The target was a bacterial member of the glyoxalase/bleomycin resistance protein family. The site on it combined a helical face, where lysines sat among nonpolar side chains, with the end of another helix and some neighboring loops.

Target sequence: MENKWDGLITFFGTKDLEVTHKFYNKLLGLPLYKDQGECRIYSVPGGGKIGFCTHLSVVIGDKSPIITLLAKDVDNIYARIVESGFSIPKLPEENKKFNIYHFFVNDPNGYTVEIQKFLD

The binder was a 122-residue nanobody, which started as: EVKLVESGGGLVQPGGSLRLSCAASGFTFRILLMAWYRQTPGKQRDLVADIFINTVPDYGDSVKGRFTISRDNTKNTVYLQMNSLKPEDTAVYYCTAIYFGGGSFTAADRSWGQGTQVTVSS

The predicted pose of the binder on its target:
């Protein structure tokens, strides 16, 4: 019996679909998968999708949610974001506890976005 | 918070030009987006042009090739150069900015200007 699921979408609330689109599509390069008016859904080319809807509340806890995008060249993505003029608080760094190389950035909604690769 | 002050609106003949300015004032913030919207009576505000950080600007279809948005980050000011003006460009033009607040890096806030009237008539 093989996997019967056809995909995954995680939905988040947003107050502003246009600035969210600028961040995820224009800055991060995620293709727009569907525009449903109140929602926009973006593909992550390695798999999965993330959506943002105006009818959902923006809910941010102490350390969650974290939107993690996996990439082979973390430094290149960091450089692109910095060259575009977007502020990133800390340089990419290794975290040996989890064997990852990563950095964090906040999106316009306040969600923590992690750009990461596994080192193992 | 950030206050936006617009200037440069007025009455102009068809084919003419105007340059709108919008200056953000307040404590130093990191502005993500500055944009111009326009509104005619009975309609919603329509995007005219926006500039997101240092990326290539976006324009509404009806103004492409005629309007140019630019941004001076040292003055936190956005400009809209409006050339080849047409009567259908008549509207109240609103400046808006999306920015992260000073010192704190959480969710971005939005401010709007009060609007400036542009009238294109013969």
């Amino acid at each position: 019996m093989e996997n019967k699921w056809d995909g995954l979408i995680t939905f988040f609330g947003t107050k502003d679909l246009e600035v969210t689109h600028k961040f995820y599509n224009k800055l991060l390069g995620l293709p727009l998968y569907k525009d449903q008016g109140e929602c926009r859904i973006y593909s992550v080319p390695g798999g999965g999708k993330i959506g943002f809807c105006t009818h959902l509340s923006v809910v941010i806890g102490d350390k969650s949610p974290i939107i993690t995008l996996l990439a082979k060249d973390v430094d290149n993505i960091y450089a692109r974001i910095v060259e575009s003029g977007f502020s990133i608080p800390k340089l990419p760094e290794e975290n040996k506890k989890f064997n990852i190389y990563h950095f964090f950035v906040n999106d316009p909604n306040g969600y923590t976005v992690e750009i990461q690769k596994f080192l193992d | 918070e950030v206050k936006l002050v617009e200037s440069g609106g007025g009455l102009v003949q068809p084919g003419g030009s105007l340059r709108l300015s919008c200056a953000a004032s307040g404590f130093t913030f990191r502005i993500l987006l500055m944009a111009w919207y326009r509104q005619t009576p009975g309609k919603q505000r329509d995007l005219v042009a926006d500039i997101f950080i240092n990326t290539v600007p976006d324009y509404g279809d009806s103004v492409k090739g005629r309007f140019t948005i630019s941004r001076d980050n040292t003055k936190n000011t956005v400009y809209l150069q409006m050339n080849s003006l047409k009567p259908e460009d008549t509207a109240v033009y609103y400046c808006t900015a999306i920015y992260f607040g000073g010192g704190s890096f959480t969710a971005a806030d939005r401010s709007w200007g009060q609007g400036t009237q542009v009238t294109v008539s013969s």

Every structure here was modeled, and every verdict on binding was a prediction from those models rather than a measurement. Residues are numbered sequentially along each chain, not by an antibody scheme. A script made each replacement on the best design so far, called the parent sequence.

R30G, in the binder's CDR1 loop, weakened predicted affinity for the target. Arg30 had hydrogen-bonded to the backbone of the target's Gly85 and rested against Ser87. Glycine had no side chain to do either, which may explain why the variant could not be placed reliably.

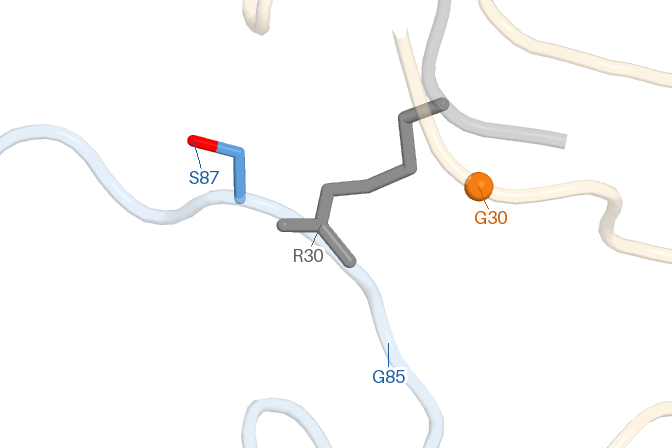
R30G beside the target's Gly85 and Ser87, with the old side chain in gray, the new residue in orange and target residues in blue. In every panel, a dashed line is a polar contact in that particular model; some don't hold up in repeat predictions, and the text doesn't count them.

In the D50N variant, the binder's modeled hold on the target was much weaker. Asp50, in CDR2, had formed a salt bridge with the target's Lys22. Asparagine kept roughly the same shape without the charge, and no convincing complex emerged, suggesting that the charge mattered.

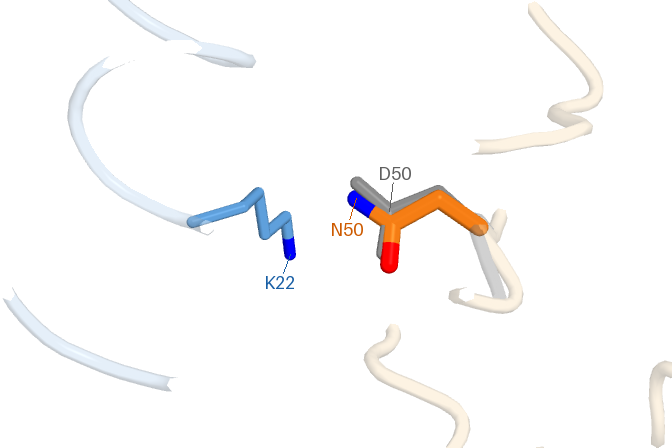
D50N laid onto the parent's pose, with the target's Lys22.

The binder bearing L32Y was predicted to fall far short of the parent sequence. Leu32 of CDR1 had nestled against the target's Phe86 and Pro108. The variant's position was uncertain, but a larger, polar-tipped ring plausibly fitted poorly against these nonpolar neighbors.

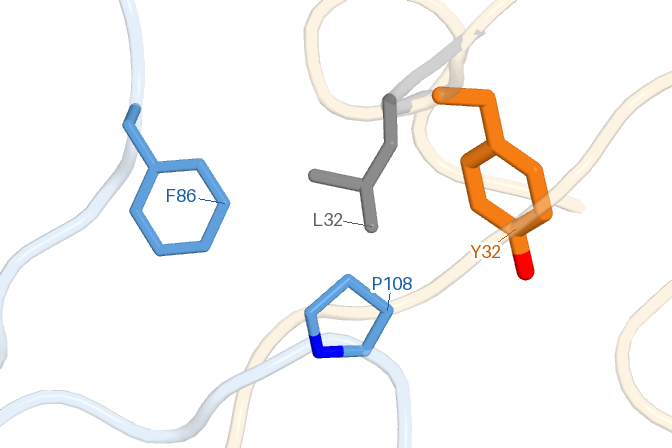
L32Y overlaid on the parent's pose, with the target's Phe86 and Pro108.

Computationally, the binder carrying F52Y bound much less favorably than the parent sequence. Phe52 of CDR2 had lain against Val19, Lys22 and Phe23 on the target's helix. Tyrosine added only a hydroxyl, yet no dependable binding arrangement remained. That group may have lacked room, or been buried without a hydrogen-bond partner.

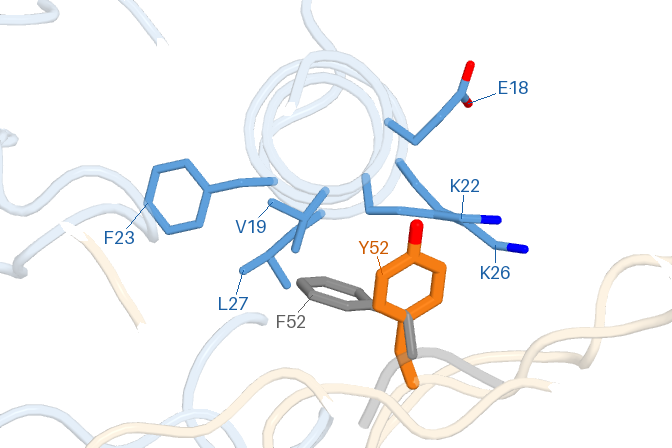
F52Y superimposed on the parent's pose, among target residues including Val19, Lys22, Phe23 and Leu27.

P57T, also in CDR2, sharply lowered predicted affinity. Pro57 had only grazed the target's Lys26, and the variant had no trustworthy placement, so contacts did not explain the loss. Proline restricts the backbone, and it may have held its neighbors in position.

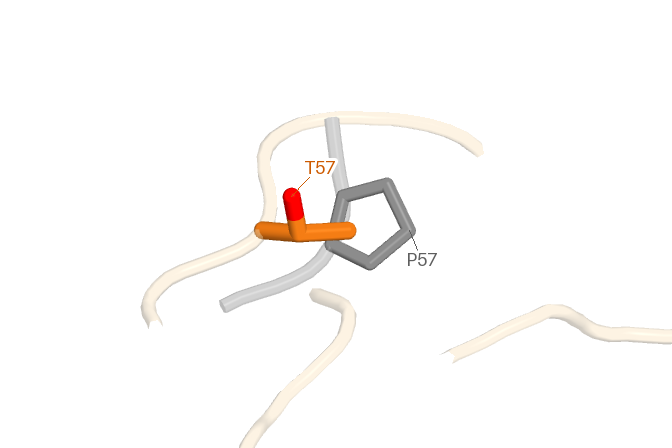
P57T, with no target residue near enough to be drawn.

With D50Q, the binder's computed grip was far weaker. Glutamine put a longer, neutral side chain where Asp50 had paired with the target's Lys22, and the binding geometry was left unresolved. Both amides had now fared badly, implying that hydrogen-bonding ability could not stand in for the salt bridge.

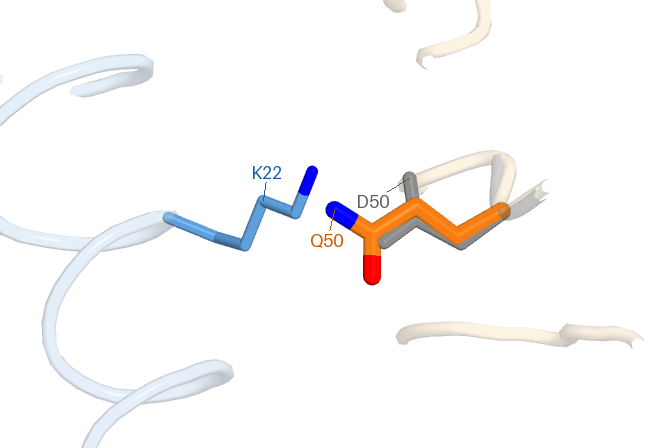
D50Q laid onto the parent's pose, next to the target's Lys22.

The N54Y variant underperformed the parent sequence by a wide predicted margin. Asn54 of CDR2 had sat against the target's Ser84, hydrogen-bonding to that residue's backbone through both its own backbone and its side chain. No clear bound position emerged with tyrosine, whose bulk probably disrupted this close approach.

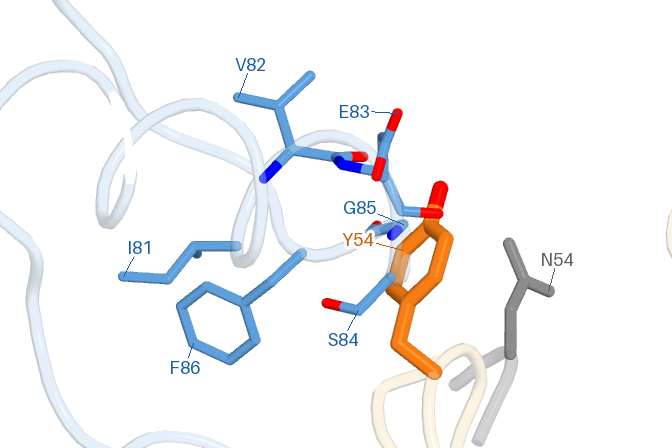
N54Y overlaid on the parent's pose, along the target's stretch from Ile81 to Phe86.

In the calculations, the binder carrying I53Y bound less favorably than the parent sequence. Ile53 of CDR2 had touched the target's Leu27, Ser84 and Phe86. Tyrosine may have been too large or polar for this mostly greasy spot, though the modeled complex was too uncertain to say.

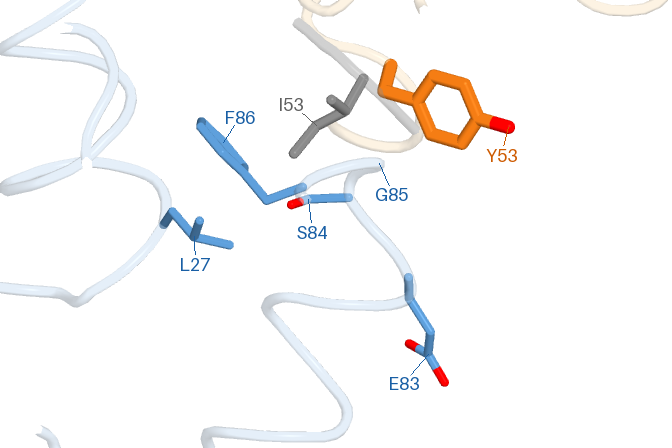
I53Y with the target's Leu27 and residues Glu83 to Phe86.

D50W greatly reduced the expected affinity. Tryptophan removed the binder's charge opposite the target's Lys22, and the variant found no well-defined fit. An aromatic ring can interact favorably with lysine, but all three neutral replacements here had lost heavily, pointing to the missing salt bridge as the shared cause.

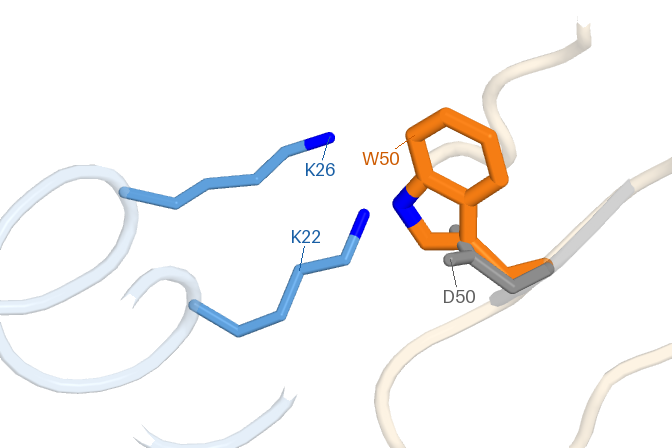
D50W superimposed on the parent's pose, with the target's Lys22 and Lys26.

In the D58K variant, the predicted hold on the target was much weaker. Asp58 of CDR2 had made salt bridges to both Lys22 and Lys26 of the target. The variant could not be positioned with confidence, but a positive charge there would likely have turned attraction into repulsion.

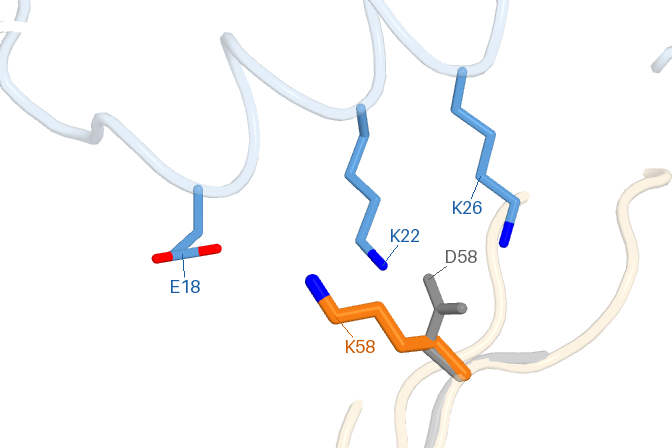
D58K laid onto the parent's pose, near the target's Glu18, Lys22 and Lys26.

The binder bearing D58Q trailed far behind the parent sequence in predicted binding. Neutral glutamine could neither repel the target's two lysines nor form salt bridges with them, and again no reliable complex appeared. Losing the acid therefore seemed enough to do the damage.

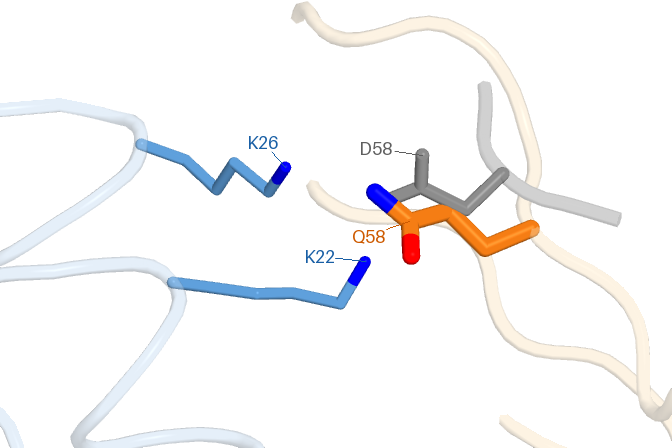
D58Q beside the target's Lys22 and Lys26.

Computationally, the A107V variant bound less well than the parent sequence, which was still the starting design. Ala107, in CDR3, had leaned on the target's Asn109. Branched valine may have crowded that loop, although its placement remained doubtful.

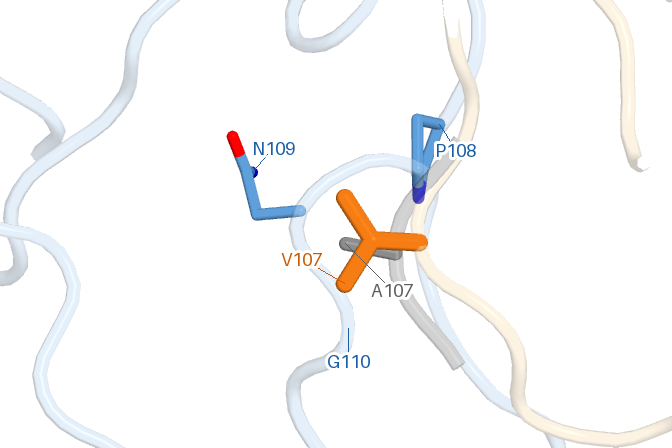
A107V with the target's Pro108, Asn109 and Gly110.

F100W improved predicted affinity for the target. In CDR3, Phe100 had contacted only the target's Phe86, whereas tryptophan also reached Asp107 and Pro108. Its broader ring appeared to span the two target loops.

Elsewhere, the binder's Leu32 gained contact with the target's Val19, and its Asp109 formed a salt bridge with the target's Lys15. The binder's Phe105 lost a backbone hydrogen bond to the target's Asn106. This variant became the parent sequence.

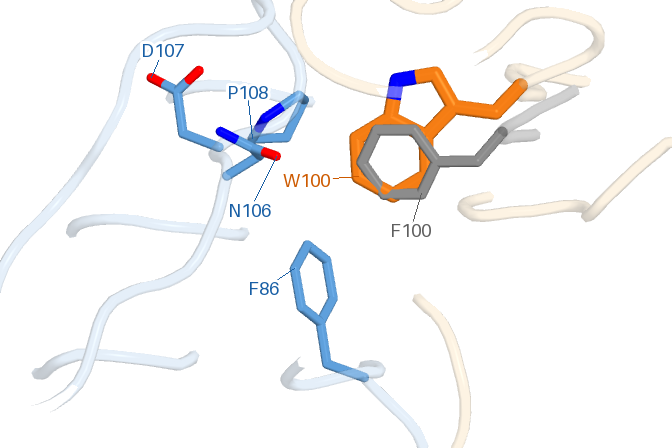
F100W with the target's Phe86, Asn106, Asp107 and Pro108.

With A107G, the modeled hold was weaker than that of the new parent sequence. Where the binder's alanine had pressed against the target's Asn109, glycine merely brushed Pro108, Asn109 and Gly110. Since valine had also done worse, a single methyl group looked like the best fit among the sizes tried.

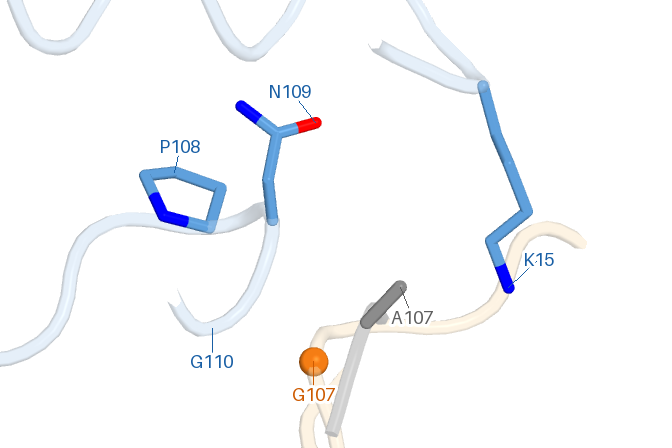
A107G near the target's Lys15, Pro108, Asn109 and Gly110.

The binder bearing I53L outperformed the parent sequence in predicted binding. In that parent, Ile53 had contacted the target's Ser84 and Phe86, while leucine met Gly85 and Phe86. The binder's Arg30 also gained a hydrogen bond to the target's Ser87. Unlike tyrosine, leucine preserved size and nonpolar character, and its different branching perhaps suited the surface better. I53L was carried forward alongside F100W.

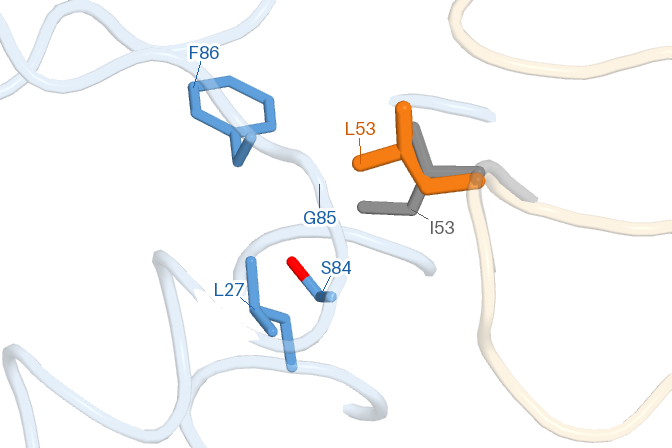
I53L with the target's Leu27, Ser84, Gly85 and Phe86.

As modeled, the binder carrying I98V bound more favorably than the parent sequence. This CDR3 residue stayed against the target's Val19 despite losing a carbon, and the binder's Leu33 now reached Val19 too. The shorter side chain may have let the surfaces settle closer together. I98V joined the parent sequence.

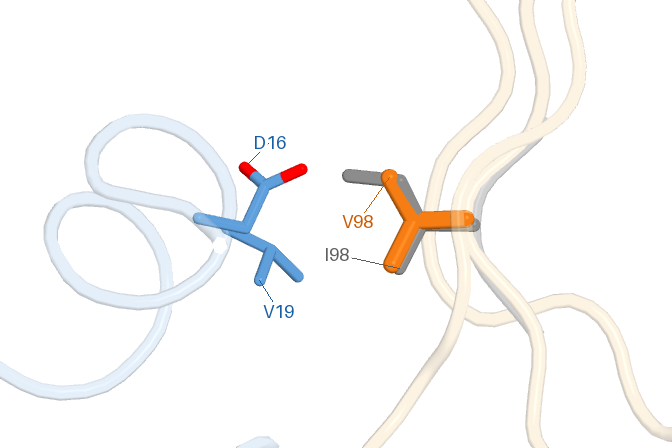
I98V beside the target's Asp16 and Val19.

A108V left predicted affinity about where it was. Ala108 of CDR3 had shared a backbone-to-backbone hydrogen bond with the target's Pro108, and valine kept it while also resting against that proline. The binder's Leu53 picked up a contact with the target's Gly85, one that came and went between models, while its Phe52 lost touch with the target's Phe23. These shifts may have canceled out, and the replacement was not kept.

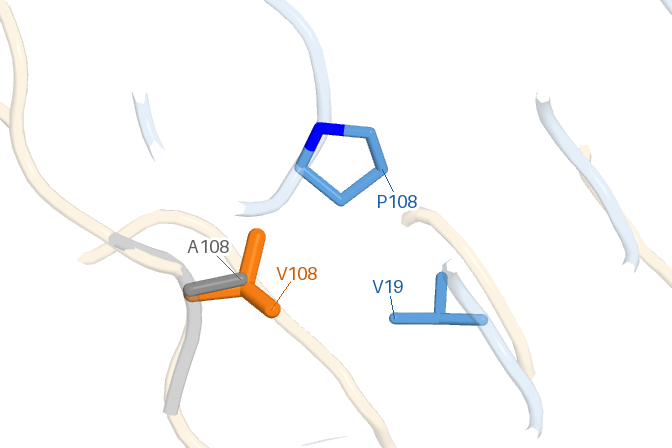
A108V with the target's Val19 and Pro108.

The best design overall combined I53L, I98V and F100W. It was predicted to bind far better than the starting nanobody, with a confidently modeled interface.

Final sequence: EVKLVESGGGLVQPGGSLRLSCAASGFTFRILLMAWYRQTPGKQRDLVADIFLNTVPDYGDSVKGRFTISRDNTKNTVYLQMNSLKPEDTAVYYCTAVYWGGGSFTAADRSWGQGTQVTVSS

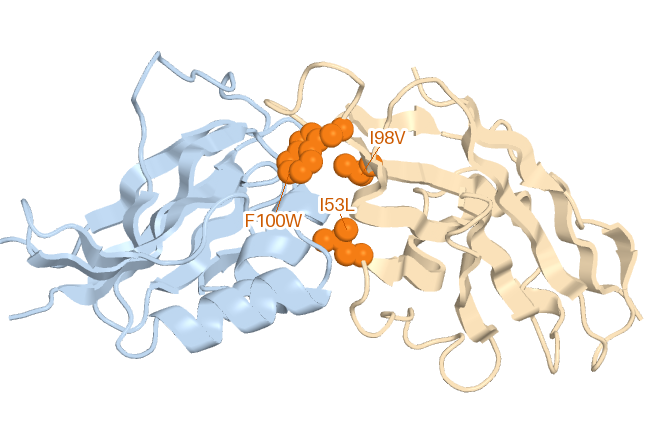
The whole final complex, with the target in pale blue, the binder in pale orange and the side chains that differ from the start as orange spheres.

Against this target, the predictions favored acidic binder residues facing the helix's lysines: Asp50 opposite Lys22, and Asp58 opposite Lys22 and Lys26. Every neutral or positive replacement tried there was costly. The final model also paired the binder's Asp109 and Arg110 with the target's Lys15 and Asp16, respectively, though neither pair was tested.

Around those charges, the models preferred closely fitted nonpolar side chains. The binder's Phe52 covered the helical face, its Leu32 and Val98 met the target's Val19, and its Leu53 met Phe86. Extra bulk paid off only at binder position 100, where tryptophan stretched from the target's Phe86 to Pro108. Position 108 of the binder, which bonded through its backbone, accepted alanine or valine.

The predictions also favored keeping the binder's Asn54 against the target's Ser84 and an alanine at binder position 107. Pro57 and Arg30 did better than their replacements as well, although neither was a clear contact in the final model. The changes to avoid were removing the acid at binder position 50 or 58, and putting tyrosine at 32, 52, 53 or 54.